A nanobody against a plasmid stabilization system protein

Our target is a small protein annotated as part of a plasmid stabilization system. The site combines a loop-rich stretch near its N-terminus with a short strand and neighboring helices.

The target sequence is: MQKGMLFLIPYGVMAVNDFKERYTKDFLKDLKKIKSDFSLQERLKSKIQEILKNPYHYKSLRNVLKNRRRTHISSFVLIFEVIDSEGVVAFHVFKHHDEVY

The binder is a nanobody, which starts as: QVQLQESGGGLVQAGGSLRLSCAASGYTSSILAEGWYRQAPGKEREFVAAINFLGFTNYADSVKGRFTISRDNAKNTVYLQMNSLKPEDTAVYYCAASRSLVGPFEYWGQGTQVTVSS

Backbone model:
């Protein structure tokens, strides 16, 4: 298990020009549903780090929500929005794909 | 803005117990992790314990089994229960908080002195 809090000290995982993260209330509710799945949480943490370095690598959603992008972790869908003017990625959804469609 | 205020520090005999509190105020609904660090004279600040919004805890090896971190969400307060205290635990203890799942702690308290005498 990674000692996450020790990595928050000055040598940091994140580069100076990485996007900043933001989490919606709905996203945090989604995470509470997986609180007992430690493996999934670790993969999600790693995926969030990848997204913050290069959020444009991922598929855009269609229609009026084109600023939102998605990726998968196992059977779960992760949906986020790139707010380029603020240098921020807002995370909106982390649900099993059956709950999204 | 989030403000953090530690309390509960003091002088205690070796083998004793002490509970530190860290009250958060301001825009606290976005805090995802809280933790405790300590700094002894002449040493670097070191990690002690942390808890995230899902309830996961992590401890430095030197305090495992003796210290317990917990949170009261209704009071926006994080506690560090310190048992079986040793002179080596003497330090200024700092509370920290983050709005990040992956990034560094953003907010820090002013610190509270813990002195363990033997």

Numbering runs sequentially along each chain, with no antibody scheme. Every structure and outcome here comes from prediction, and none from an assay. Each step mutates the running best and is compared with it.

We begin in CDR3 with valine 102 to asparagine, which is predicted to bind more weakly. Valine rests against the target's Lys45, Ile48 and Gln49, whereas asparagine finds no steady partner and the binder docks differently. This helical patch seems to prefer a nonpolar side chain.

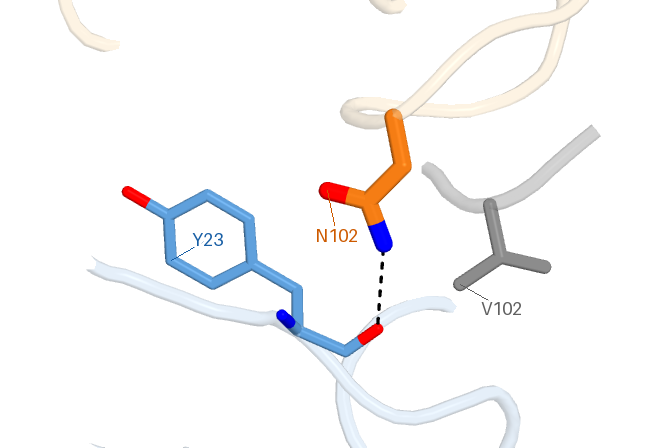
Valine 102 to asparagine near Tyr23, with the old side chain gray, the new one orange and target residues blue. Dashes in these pictures mark polar contacts in a single prediction; a bond that most other predictions lack is treated as absent in the text.

Next door, leucine 101 to phenylalanine is computed to be unfavorable. Leucine packs against the target's Tyr23, and with the ring in its place the binder cannot be positioned reliably. The space may not suit that shape.

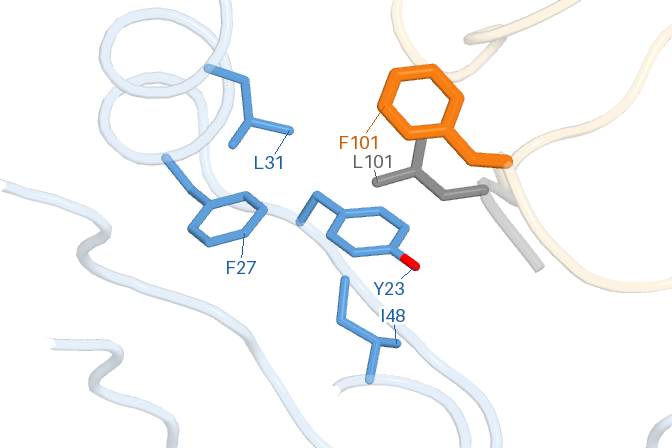
Leucine 101 to phenylalanine, with the target's Tyr23, Phe27, Leu31 and Ile48.

With phenylalanine 53 to leucine in CDR2 and phenylalanine 105 to tyrosine in CDR3, predicted affinity is far lower. The first ring covered the target's Leu28, Leu31 and Lys32, and the second met its Leu8. No dependable pose emerges, and either mutation could be responsible.

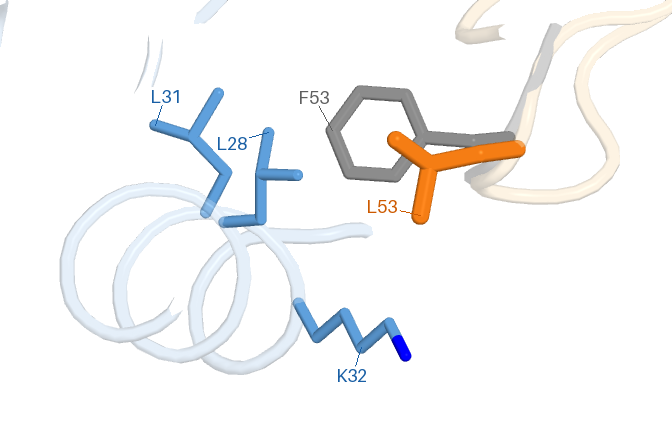
Phenylalanine 53 to leucine, with the target's Leu28, Leu31 and Lys32.

Glycine 103 to isoleucine is predicted to be strongly deleterious. Glycine only grazes the target's Met14 and Glu21, and the variant's placement is uncertain. A bulky, branched side chain may crowd this part of CDR3.

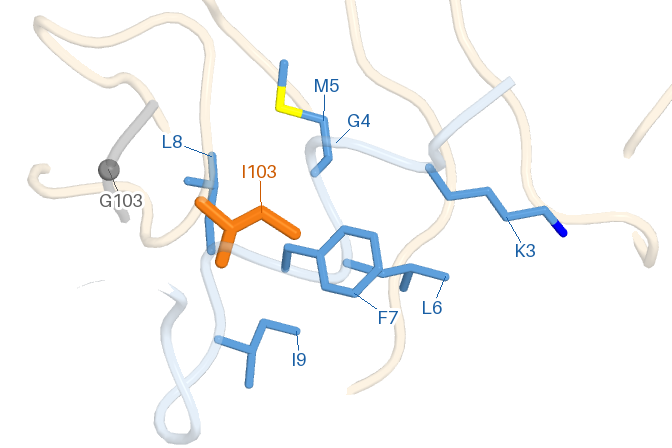
Glycine 103 to isoleucine, with the target's Lys3 through Ile9.

The next step combines leucine 101 to isoleucine, glycine 103 to aspartate and phenylalanine 105 to asparagine, and is computed to be unfavorable. Side chains that packed on the target's Tyr23 and Leu8 change, and an acid may land near its Glu21. Without a trustworthy pose, the cause stays open.

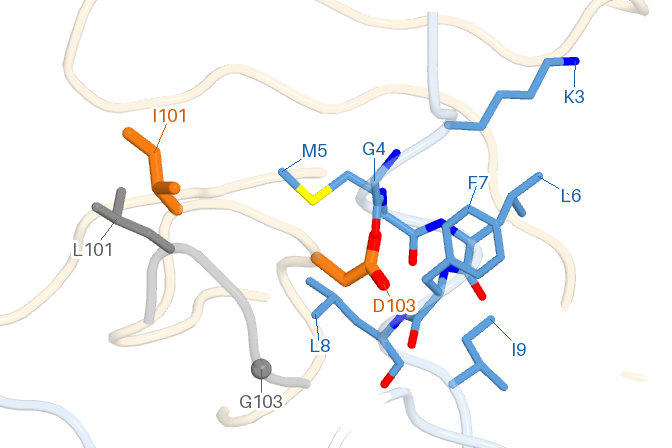
Leucine 101 to isoleucine and glycine 103 to aspartate, with the target's Lys3 through Ile9.

Together, phenylalanine 56 to histidine, leucine 101 to isoleucine and valine 102 to leucine are predicted to bind much more weakly. The CDR2 ring lay on the target's Phe38 and Gln41, and the variant has no clear docking. Both CDR3 mutations remain greasy, so shape may matter, though neither is isolated.

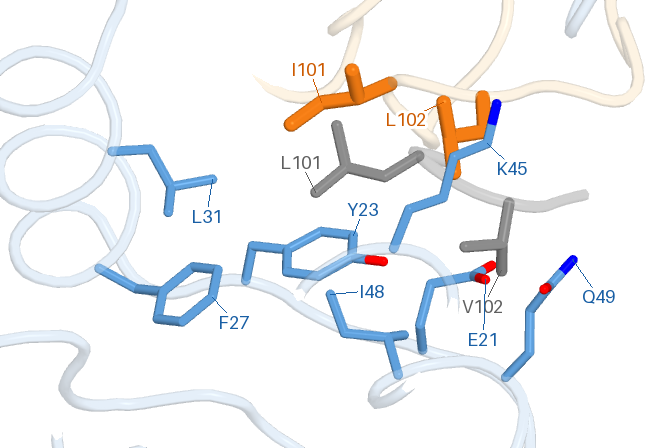
Valine 102 to leucine and leucine 101 to isoleucine, with target residues including Tyr23, Lys45 and Ile48.

For leucine 101 to glutamine, predicted affinity is lower, and the pose is again in doubt. A polar amide is probably a poor substitute for leucine against the target's Tyr23 ring.

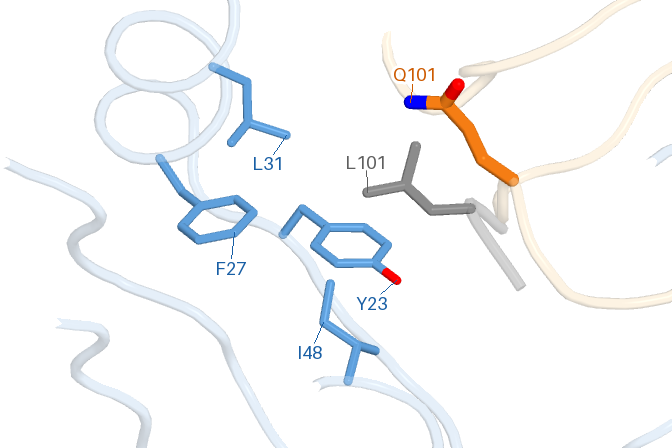
Leucine 101 to glutamine, with the target's Tyr23, Phe27, Leu31 and Ile48.

Phenylalanine 56 to asparagine with proline 104 to arginine is computed to be favorable, and becomes the running best. Asparagine still touches the target's Phe38 but gives up Gln41, while position 104 has no steady contact before or after. These contacts do not explain the gain, which belongs to the pair.

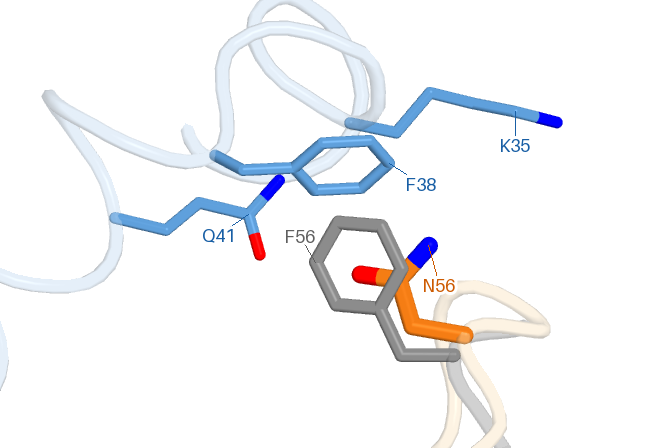
Phenylalanine 56 to asparagine, with the target's Lys35, Phe38 and Gln41.

Back in CDR3, serine 100 to histidine is computed to be very unfavorable. Histidine keeps serine's hydrogen bond to the target's Glu21 and also packs against it. But the binder shifts and its Val102 loses the target's Ile48, which may outweigh the local gain.

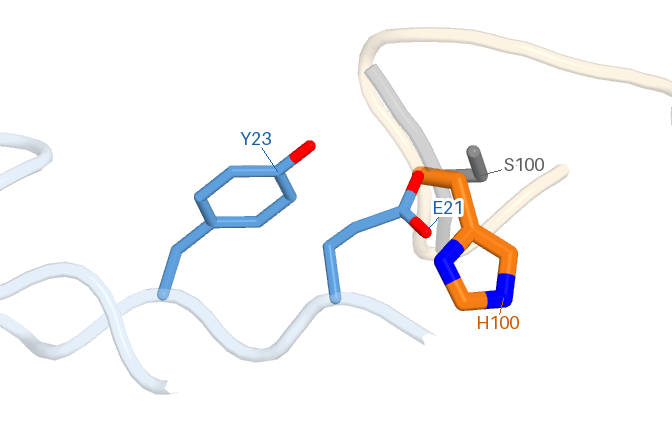
Serine 100 to histidine, with the target's Glu21 and Tyr23.

Asparagine 56 to glutamine is predicted to be neutral, so asparagine stays. In a shifted pose, the longer amide trades packing on the target's Phe38 for hydrogen bonds to Gln41 and the Lys35 backbone. Such bonds may merely replace ones made with water.

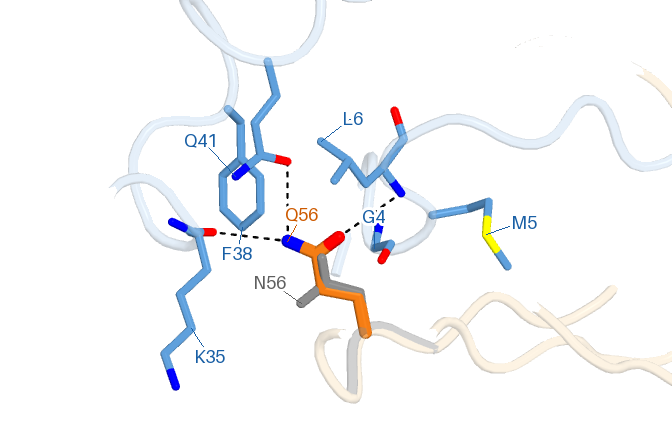
Asparagine 56 to glutamine, with target residues including Lys35, Phe38 and Gln41.

When leucine 54 to phenylalanine joins leucine 101 to glutamine and valine 102 to isoleucine, predicted affinity falls steeply. In CDR2, Leu54 lay along the target's Lys32 and Lys35, while Leu101 both packed on Tyr23 and bonded to it through the backbone. No reliable pose results. Glutamine was unfavorable alone and plausibly contributes.

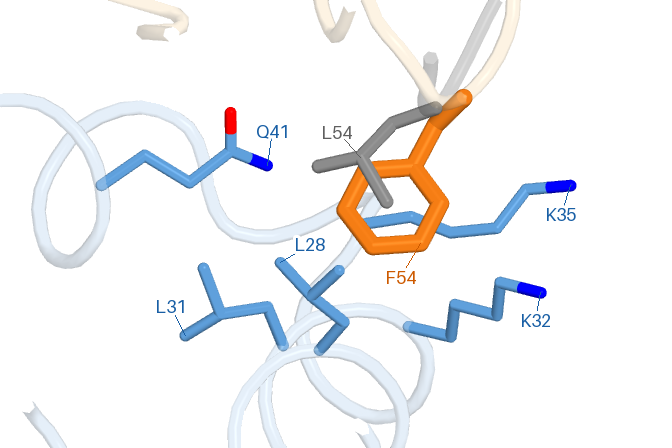
Leucine 54 to phenylalanine, with target residues including Leu31, Lys32 and Lys35.

Asparagine 56 to histidine leaves predicted affinity about the same, and is not kept. The binder shifts, and histidine retains the target's Phe38 while packing on Lys35 and bonding to its backbone. This position seems to accept several polar side chains.

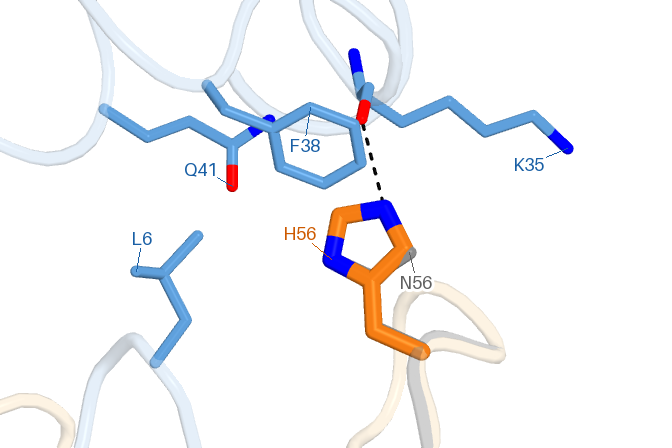
Asparagine 56 to histidine, with the target's Leu6, Lys35, Phe38 and Gln41.

Leucine 32 to phenylalanine in CDR1, paired with leucine 101 to glutamate, is predicted to be severely deleterious. Both leucines touched the target's Tyr23, and Leu32 also reached Leu28. The docking becomes uncertain, so added bulk and charge in a greasy spot both remain suspects.

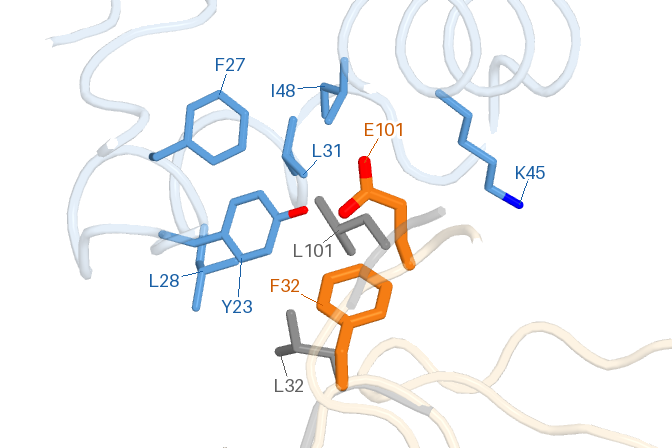
Leucine 101 to glutamate and leucine 32 to phenylalanine, with target residues including Tyr23 and Leu28.

Leucine 101 to valine is predicted to bind more weakly. Valine preserves the packing and backbone bond with the target's Tyr23, and adds Phe7 as the pose moves. The contacts offer no clear explanation, though the shorter side chain may fill the space less well.

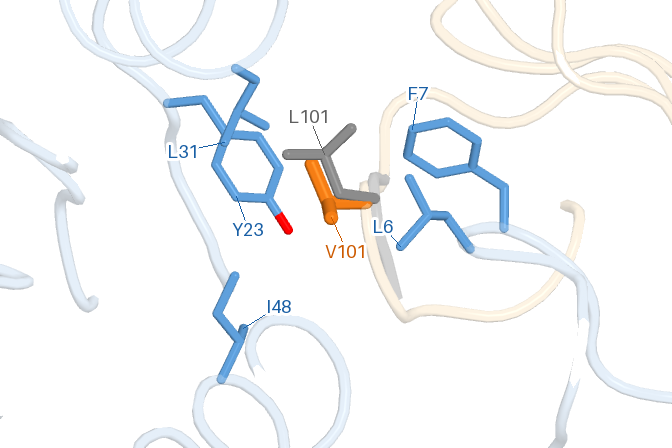
Leucine 101 to valine, with target residues including Phe7, Tyr23 and Ile48.

The combination of phenylalanine 53 to tyrosine, serine 100 to glycine and leucine 101 to proline is computed to be highly unfavorable. Glycine lacks the hydroxyl available to the target's Glu21, proline has no backbone hydrogen to donate, and tyrosine adds polarity near its Leu28 and Leu31. With the pose unresolved, any could matter.

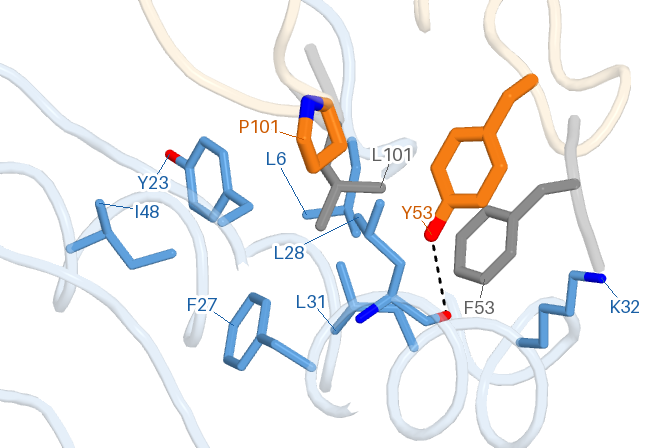
Leucine 101 to proline and phenylalanine 53 to tyrosine, with target residues including Tyr23, Leu28 and Leu31.

Predicted affinity is lower for leucine 54 to phenylalanine, asparagine 56 to serine and valine 102 to isoleucine. In a shifted pose, the new ring leaves the target's Lys32, keeps Lys35 and reaches Leu31, Ile34 and Gln41. Serine only brushes Phe38, and isoleucine keeps valine's partners. Broader contact at 54 does not make this set favorable.

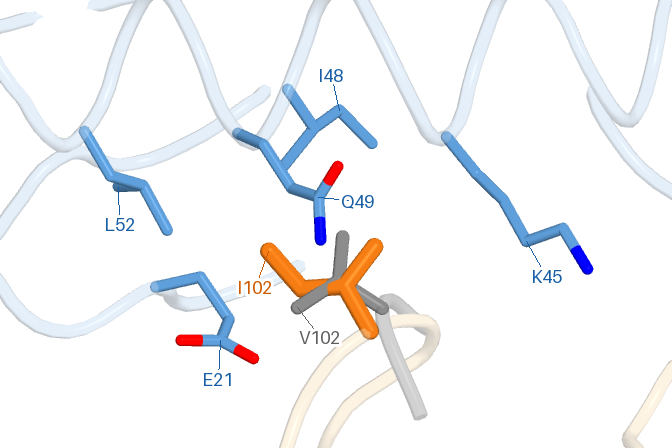
Valine 102 to isoleucine, with target residues including Lys45, Ile48 and Gln49.

Glycine 103 to serine is predicted to bind more tightly, and is carried forward. Glycine had no steady contact, but serine hydrogen bonds to the target's Glu21 as the pose adjusts. A small hydroxyl side chain seems to suit the carboxylate, in a place where isoleucine was costly.

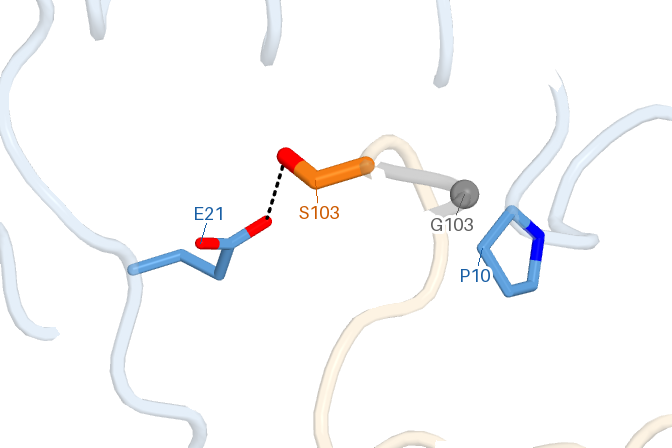
Glycine 103 to serine, with the target's Pro10 and Glu21.

Asparagine 52 to lysine, leucine 54 to glycine and phenylalanine 105 to leucine are predicted to bind far more weakly. In the running best, Asn52 of CDR2 bonds to the target's Leu8 backbone and touches Ile9, Leu54 covers Leu31, Lys32 and Lys35, and Phe105 meets Pro10. The variant has no credible pose, perhaps because so much is disturbed at once.

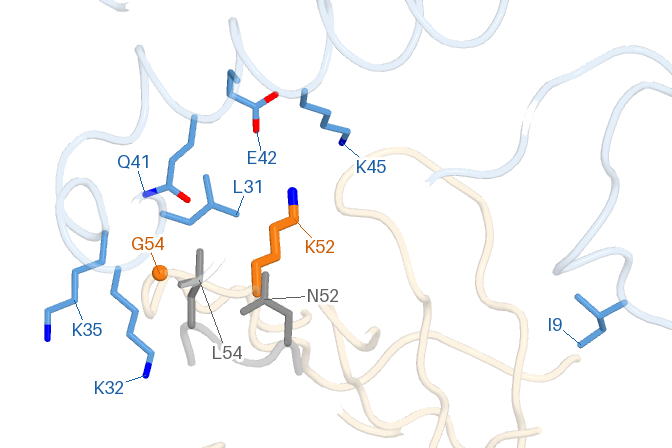
Leucine 54 to glycine and asparagine 52 to lysine, with target residues including Ile9, Leu31 and Lys35.

Alanine 33 to isoleucine, serine 100 to tyrosine and arginine 104 to glycine are predicted to be beneficial, and all are kept. In CDR1, position 33 moves from the target's Pro10 onto Phe7 and Leu8. Tyrosine trades serine's hydrogen bond for packing on the target's Met14, Lys20 and Glu21, while glycine, like arginine, only skims the surface. The pose shifts, and binder residues 101 to 103 gain backbone hydrogen bonds with Glu21. Better packing and a reseated loop may both help, but no single mutation can take the credit.

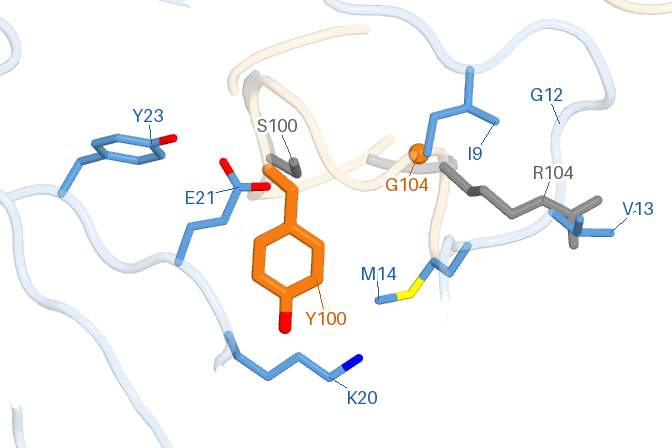
Serine 100 to tyrosine and arginine 104 to glycine, with target residues including Met14, Lys20 and Glu21.

That variant is the best overall, differing from the start at Ile33, Asn56, Tyr100, Ser103 and Gly104. Its predicted affinity is far higher than the start's, though the modelled interface is only moderately confident.

Its sequence is: QVQLQESGGGLVQAGGSLRLSCAASGYTSSILIEGWYRQAPGKEREFVAAINFLGNTNYADSVKGRFTISRDNAKNTVYLQMNSLKPEDTAVYYCAASRYLVSGFEYWGQGTQVTVSS

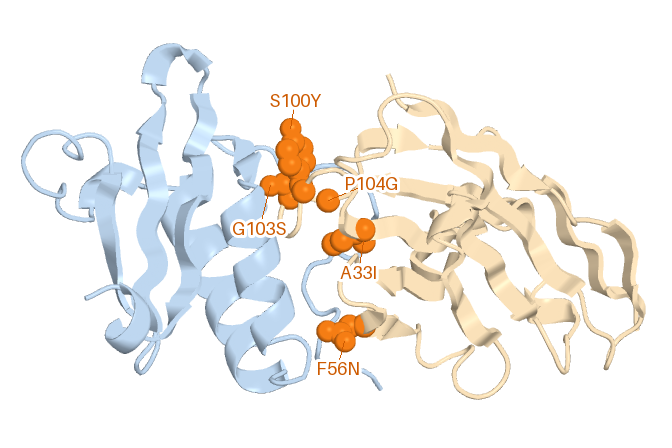
The whole final complex, with the target pale blue, the binder pale orange and side chains that differ from the start as orange spheres.

So what does this target want? The predictions favor a nonpolar center, with binder Leu32 and Leu101 on the target's Tyr23, Phe53 and Leu54 on the helix around Leu31, and Val102 against Ile48 and its neighbors. The target's Leu8 is covered by the binder's Ile33, Phe47, Ala50 and Phe105, while framework Tyr37 bonds to the target's Ile9 backbone.

Around the target's Glu21, they favor serine at binder position 103, the one gain traced to a single mutation, along with backbone hydrogen bonds from CDR3. Tyrosine at 100 and isoleucine at 33 are supported only together with glycine at 104. At 56, asparagine, glutamine and histidine do about equally well.

The predictions argue against replacing Leu101, and against asparagine at 102, isoleucine at 103 and histidine at 100. They also caution against chasing an extra contact for its own sake, since several variants add one, shift the binder and gain nothing in predicted affinity.